Mutating a nanobody against a DUF4406 protein

The target is a DUF4406 domain-containing protein from Methanobrevibacter sp.: MSKLKIMLSRPMKGKTKTEIDKDTNEMANLIFDYYGEATYDIMSSIVEDHTEKSELECFSESIFFMSQADMLAMGHGWENSRGCKLEHEIAKAYNVPIIYLDDIKKELCE

The starting nanobody, numbered sequentially along its chain, is: QVQLVESGGGLVQTGGSLRLSCAASGRTFSGFTMGWFRQAPGKEREFVSSIRWARDRTFYANSVKGRFTISRDNAKNTVYLQMNSLKAEDTAVYYCAAWPGPSEEPSEDDDNVYWGQGTQVTVSS

A model of the two together, with the target as the first chain:
């Protein structure tokens, strides 16, 4: 059984690289704890060219990644992020399955 | 592209047993919650049972607790419903469903629910 790819949708505006890495690790840990490490691969974001891209260019790259994803995972606070909300709407419109990591976290704490 | 295919339905006598299977194809449902619903003539579709991915936690409608057992075989991408001590009121079309996330059953607004086409279970004396 080949691993499936999960794209992460998380708020990034106003956050440092250290904060983004911490959020990413937390999301990955939730996914691995709930699904098992053998089930899914976490898609890498484009690594470090965080300089001269417009917000629209960054969003277009997100759409390209989503086209390769088997699932979109919404991180904590996604409802308050324009980019996350747009990614969520595209996933709904194009039938990309969506999971909500706050719900996963609640389930794991039971 | 994505299919859930039920099998194992049929005619059975009161007190008998049947085992329903739901085989998934076109995508893996690893990580999905899977479950069973049923609809009798003239009634609304009702929840029967579900099994979450994590820890194989299971949920049952009160009307089937103790008689039905849900299980899954991840290697076969298949979920099962073992139905024992069948009663006339268990007669219905049984539908397999799969949805992302951990909820016991899908919300009415959830567009990401996959449904099978159903298999008939008929319980007679």
């Amino acid at each position: 059984m080949s691993k499936l790819k999960i794209m992460l949708s998380r708020p990034m505006k106003g956050k440092t690289k250290t904060e983004i890495d911490k959020d990413t690790n937390e999301m990955a840990n939730l996914i691995f704890d709930y699904y098992g490490e053998a089930t899914y691969d976490i898609m890498s974001s484009i690594v470090e060219d965080h300089t001269e891209k417009s917000e629209l260019e960054c969003f277009s790259e997100s759409i390209f990644f989503m086209s390769q994803a088997d699932m979109l995972a919404m991180g904590h606070g996604w409802e308050n992020s324009r980019g996350c909300k747009l990614e969520h709407e595209i996933a709904k419109a194009y039938n990309v399955p969506i999971i909500y990591l706050d719900d996963i976290k609640k389930e794991l704490c039971e | 592209q994505v299919q859930l295919v039920e099998s194992g339905g049929g005619l059975v006598q009161t007190g008998g047993s049947l085992r329903l299977s739901c085989a998934a194809s076109g995508r893996t449902f690893s990580g999905f919650t899977m479950g069973w619903f049923r609809q009798a003539p003239g009634k609304e579709r009702e929840f029967v049972s579900s099994i979450r991915w994590a820890r194989d936690r299971t949920f049952y409608a009160n009307s089937v607790k103790g008689r039905f057992t849900i299980s899954r075989d991840n290697a076969k991408n298949t979920v099962y419903l073992q139905m024992n001590s069948l009663k006339a009121e268990d007669t219905a079309v049984y539908y397999c469903a799969a949805w992302p996330g951990p909820s016991e059953e899908p919300s009415e607004d959830d567009d990401n629910v996959y449904w099978g086409q159903g298999t008939q279970v008929t319980v007679s004396s």

The structures here are computed rather than measured, so every effect on binding is a prediction.

Problem: Binder T28 in CDR1 rests on target L4, while P100 and P102 in CDR3 contact target I99 and Y34, D103, I104 and E107, respectively. Would you expect T28I, P100K and P102L together to help engagement?

Solution: No, they should hinder it, and the starting design remains the current lead. The mutant has no reliable pose. Losing both prolines may loosen CDR3, though no single mutation can be blamed.

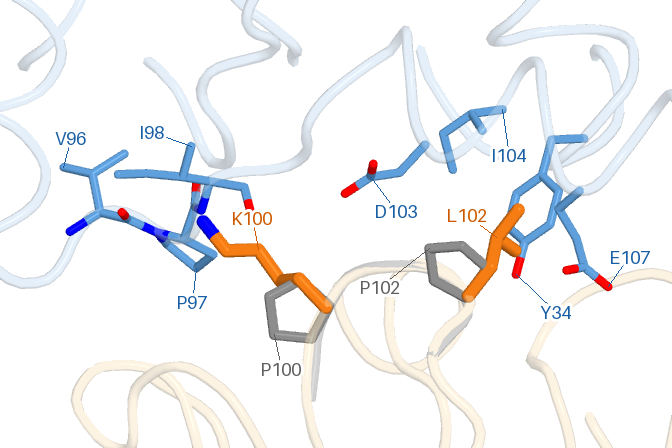
P100K and P102L overlaid on the earlier pose near target Y34, P97 and I104, with old side chains gray, new ones orange and target residues blue. Only one of the repeated predictions is pictured each time, with dashes for its possible hydrogen bonds; only those that persist from model to model count as bonds in the text.

Problem: Binder R55 in CDR2 grazes target L108 and E110. Could R55Y cost some grip?

Solution: Yes, the predicted grip loosens, and placement becomes uncertain. Arginine's charge may suit this acidic end of the target even without close contact.

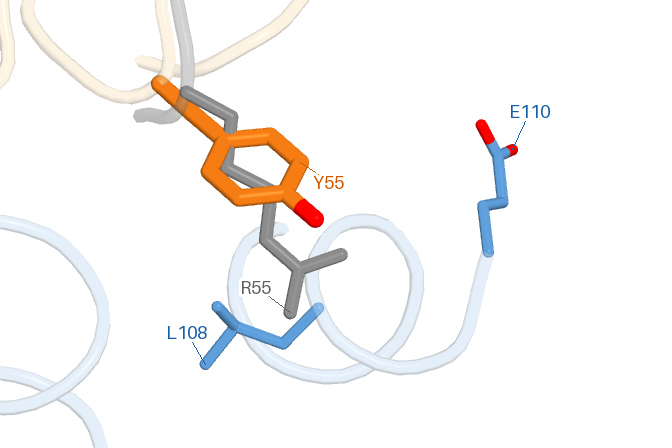
R55Y overlaid on the earlier pose, with target L108 and E110.

Problem: Binder G101 in CDR3 brushes target Y35 and I99. Is the G101T mutant predicted to bind more strongly than the current lead, or more weakly?

Solution: More weakly, in the model, with no dependable pose. Between two prolines, the loop may need backbone angles that branched threonine resists.

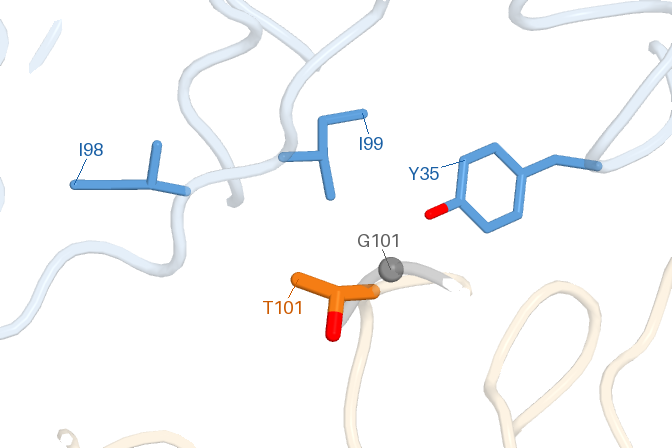
G101T with target Y35, I98 and I99.

Problem: Binder R27 in CDR1 lightly touches target L4, D70 and P97. Is R27M a gain or a loss for binding?

Solution: A predicted loss, without a settled pose. Methionine is long but neutral, so it may forfeit an attraction to target D70.

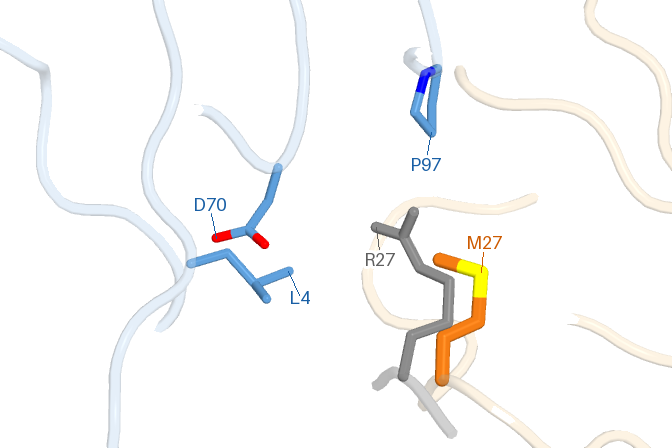
R27M with target L4, D70 and P97.

Problem: Binder P102 nestles against target Y34, D103, I104 and E107. Does P102R enhance binding?

Solution: No, predicted binding falls and the pose is uncertain. Despite the nearby acids, a compact, rigid ring seems to fit better than a long, charged chain.

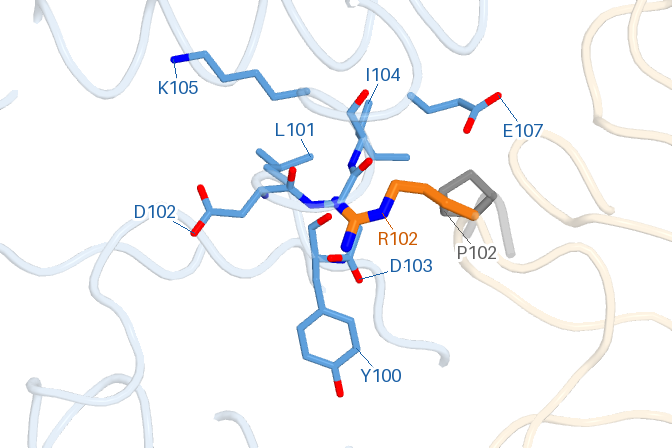
P102R overlaid on the earlier pose, with target D103, I104 and E107.

Problem: Binder R52 in CDR2 lies against target E107 and forms a salt bridge with it. Is binding impaired by R52F?

Solution: Yes, the model shows it impaired, with no convincing pose. Phenylalanine cannot keep the salt bridge, and apparently nothing in this design compensates.

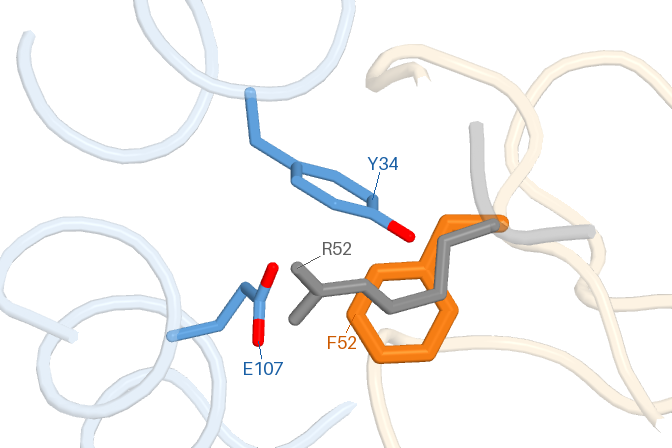
R52F with target Y34 and E107.

Problem: Binder Y114 in CDR3 just reaches target P97. Would you expect Y114W to help engagement?

Solution: Yes, it should help, and this mutant becomes the current lead. Tryptophan sits firmly on P97. Proline rings stack well against aromatics, and the broader indole probably closes a gap.

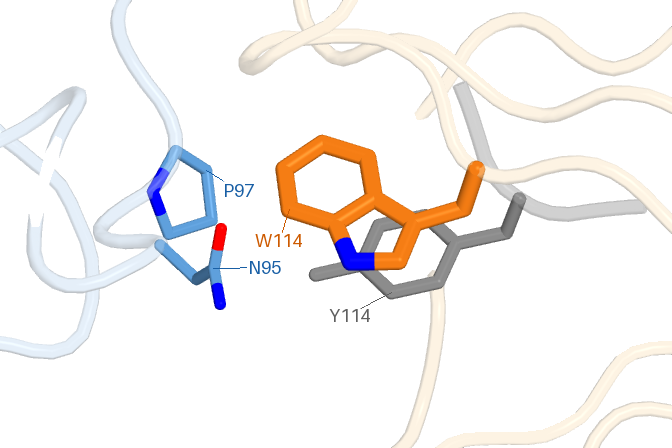
Y114W with target N95 and P97.

Problem: Binder T28 still leans on target L4. Could T28M cost some grip?

Solution: No, the predicted grip tightens, and T28M joins the current lead. Methionine contacts target P97 instead, while binder R27 settles against target M1 and L4 and hydrogen-bonds to the S2 backbone. The longer, flexible side chain seems to reseat CDR1.

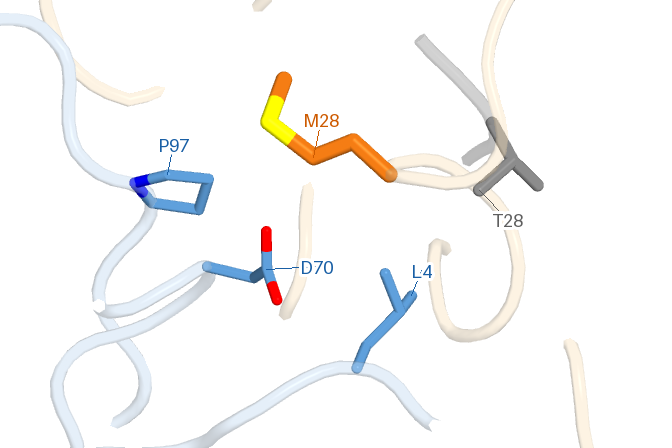
T28M with target L4, D70 and P97.

Problem: Binder R27 now holds target M1, S2 and L4, while binder T33 skims target Y34 and binder A54 presses on it. Do R27M, T33R and A54F together make a stronger binder or a weaker one?

Solution: A much weaker one is predicted, lacking a reliable pose. R27M has already fared poorly alone, and two bulky additions might crowd Y34, but their shares are unknown.

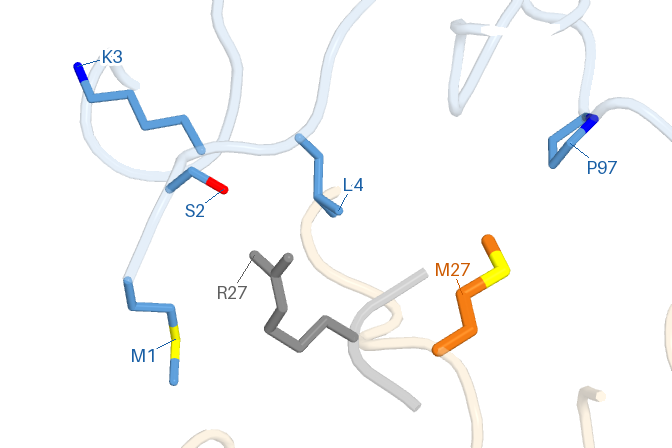
R27M overlaid on the earlier pose, with target M1, S2 and L4.

Problem: Binder N112 in CDR3 rests on target I98 and hydrogen-bonds to its backbone. Is N112R a gain or a loss?

Solution: A large predicted loss. Arginine only grazes target N95 and P97, and binder D111 leaves target K92. The side chain is probably too long to bond to that strand as asparagine does.

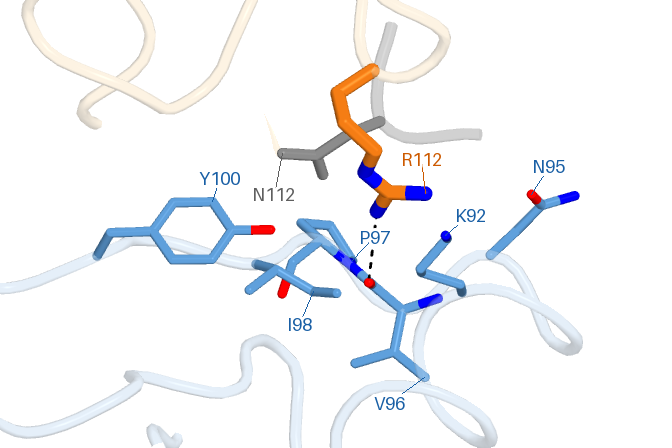
N112R with target K92, N95, P97 and I98.

Problem: Binder R52 still has its salt bridge to target E107. Does R52Y enhance binding?

Solution: Yes, predicted binding improves, giving a new current lead. Tyrosine stays against E107, binder R55 takes up a salt bridge to it, and binder P100 gains contact with target I98. That replacement bridge may make R52's charge dispensable. The contrast with phenylalanine could reflect the hydroxyl or the two mutations adopted since.

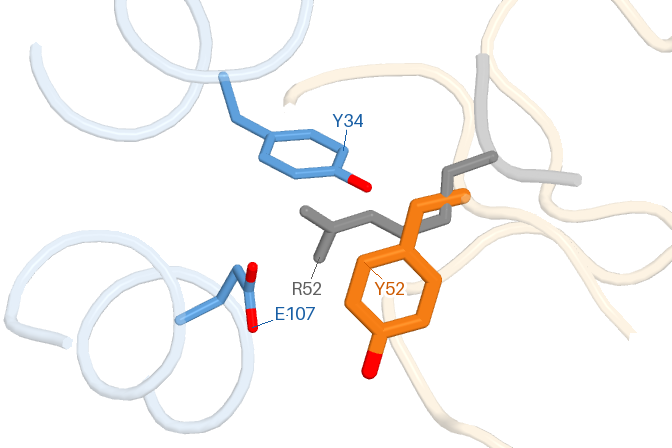
R52Y with target Y34 and E107.

Problem: Binder A54 contacts target Y34, binder S107 in CDR3 has no steady partner, and binder W114 covers target P97. Is binding impaired by A54N, S107E and W114Y together?

Solution: Yes, severely in the prediction, and no clear pose emerges. Giving up the tryptophan is a plausible cause, but this mutant cannot separate the three.

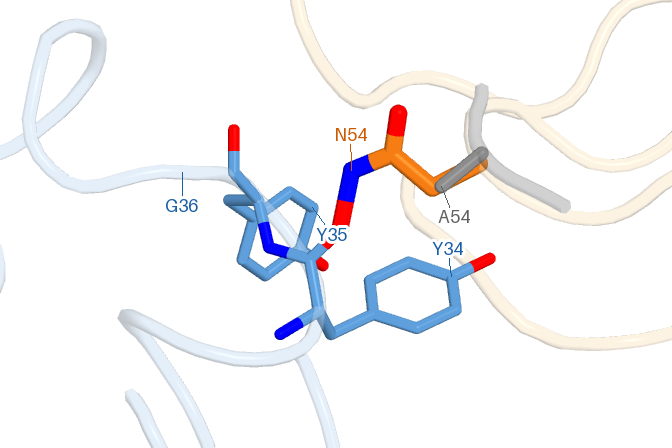
A54N with target Y34, Y35 and G36.

Problem: With binder W114 on target P97, would you expect W114Y alone to help engagement?

Solution: No, it should hinder it greatly. Tyrosine finds no steady contact. Binder N112 picks up target N95 and P97, but binder M28 loses P97 and R27 loses target S2 and L4. The tryptophan thus seems to support CDR1's placement too.

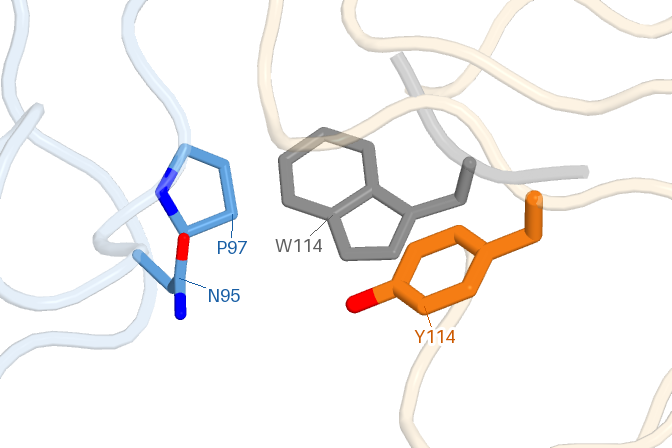
W114Y with target N95 and P97.

Problem: Binder D110 in CDR3 makes no lasting target contact. Could D110W cost some grip?

Solution: Yes, the predicted grip loosens. Tryptophan finds no partner either, so the contacts do not explain the loss.

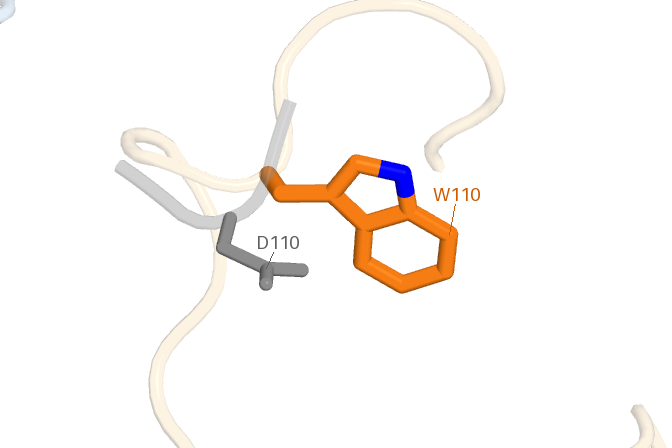
D110W, with no target residue close enough to draw.

Problem: Binder S30 in CDR1 makes a backbone hydrogen bond to target Y40. Is the S30I mutant a stronger binder or a weaker one?

Solution: A far weaker one, according to the model, with its pose in doubt. A branched side chain may be hard to accommodate with the loops as they stand.

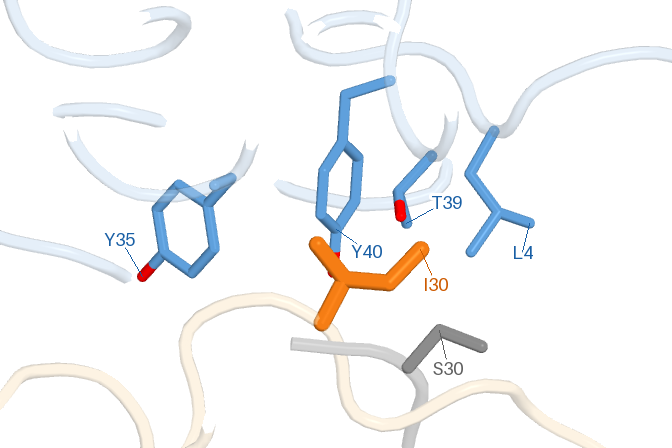
S30I overlaid on the earlier pose, with target L4, T39 and Y40.

Problem: Binder S107 has no regular contact with the target. Is S107E alone a gain or a loss?

Solution: A large predicted loss. The pose shifts and the glutamate meets target M1, while binder R27, W53 and R55 lose links to target S2, Y35 and E107, respectively. The new contact apparently comes at the expense of better ones.

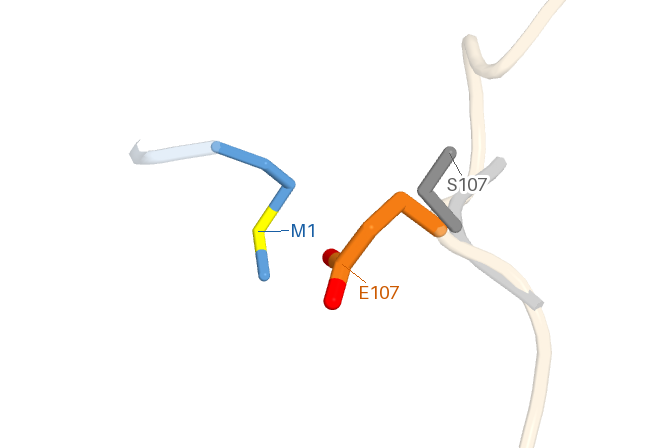
S107E with target M1, the old binder overlaid on the new pose.

Problem: Binder S30 bonds through its backbone to target Y40, and binder Y52 and A54 rest on target E107 and Y34, respectively. Do S30I, Y52L and A54N together enhance binding?

Solution: Yes, predicted binding improves, and all three enter the current lead. I30 keeps the backbone bond and adds hydrophobic contact with target L4. L52 stays on E107, N54 only brushes Y34, and binder P102 gains contact with target D103. Since S30I fares badly alone, the CDR2 changes may let it fit, but no single mutation earns the credit.

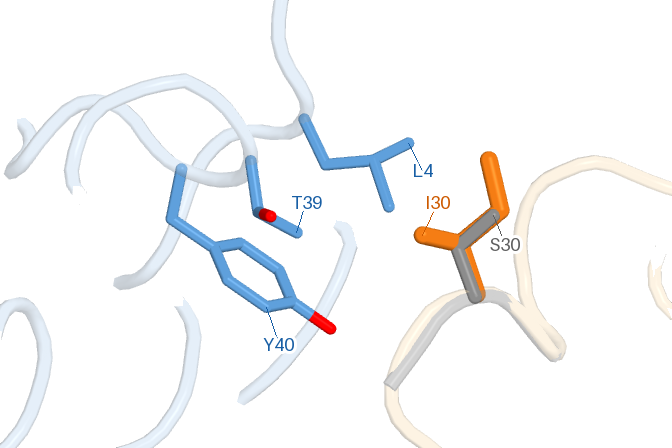
S30I with target L4, T39 and Y40.

Problem: Binder R57 in CDR2 lies against target E107 and forms salt bridges with it and target E110. Is binding impaired by R57Q?

Solution: Yes, it is predicted to suffer. Glutamine manages only a hydrogen bond to E107, and binder P100 loses its backbone bond to target Y35. A neutral amide is probably a poor substitute for a charge spanning two acids.

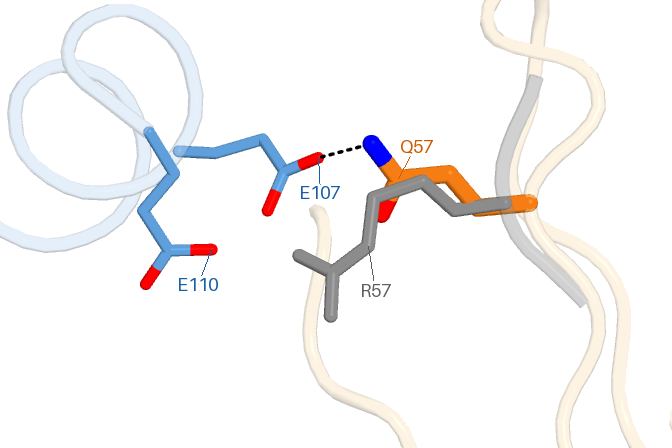
R57Q with target E107 and E110.

Problem: Binder N112 still sits on target I98, bonded to its backbone. Would you expect N112D to help engagement?

Solution: No, it should hinder it badly, and no reliable pose remains. Aspartate matches asparagine's size but cannot donate a side-chain hydrogen bond. Taken with the arginine result, this suggests that both length and the amide matter.

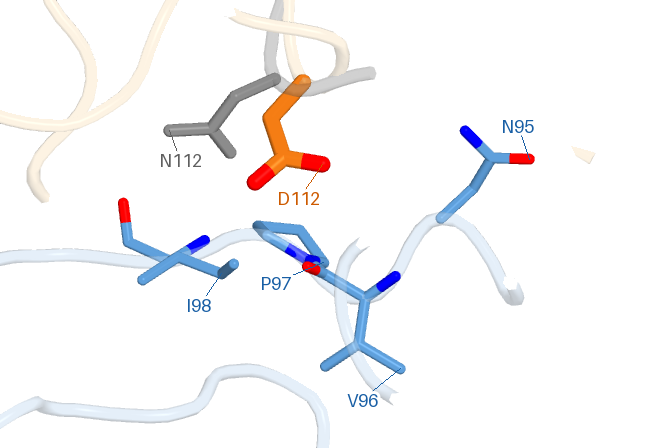
N112D overlaid on the earlier pose, with target N95, P97 and I98.

The best design carries T28M, S30I, R52L, A54N and Y114W. It has a confidently modeled interface and is predicted to bind far better than the start: QVQLVESGGGLVQTGGSLRLSCAASGRMFIGFTMGWFRQAPGKEREFVSSILWNRDRTFYANSVKGRFTISRDNAKNTVYLQMNSLKAEDTAVYYCAAWPGPSEEPSEDDDNVWWGQGTQVTVSS

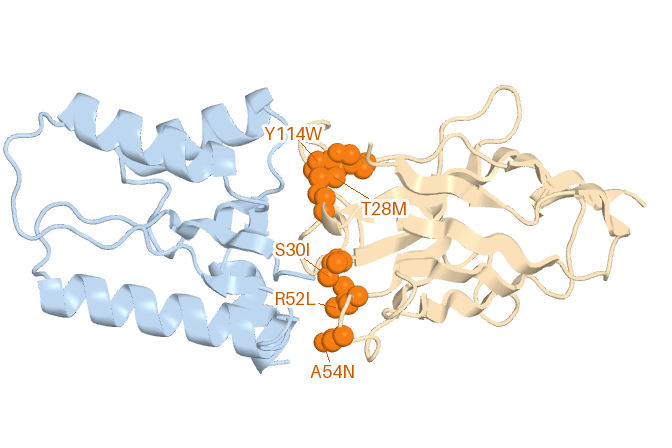
The final complex, with the target pale blue, the binder pale orange and the changed side chains as orange spheres.

For this target, the predictions favor generous nonpolar cover of P97, supplied by binder M28, F32, P100 and especially tryptophan at 114. They also favor a short amide at binder 112 for the target I98 backbone, arginine at 27 for the target's N-terminus, and arginine at 57 for target E107 and E110. Binder P100, G101 and P102 are best kept as a compact turn along target Y34, Y35, I99 and I104, with binder W53 also against the two tyrosines.

Some preferences depend on context. Binder 52 can be uncharged, as tyrosine or leucine, in designs retaining R55 and R57, although phenylalanine fares poorly in the starting design. Isoleucine at 30 is favored only in the company of L52 and N54. The predictions argue against removing the arginines at 27, 55 or 57, enlarging 101 or 102, putting a charge at 112, and treating binder S107 and D110 as free positions because they lack steady contacts.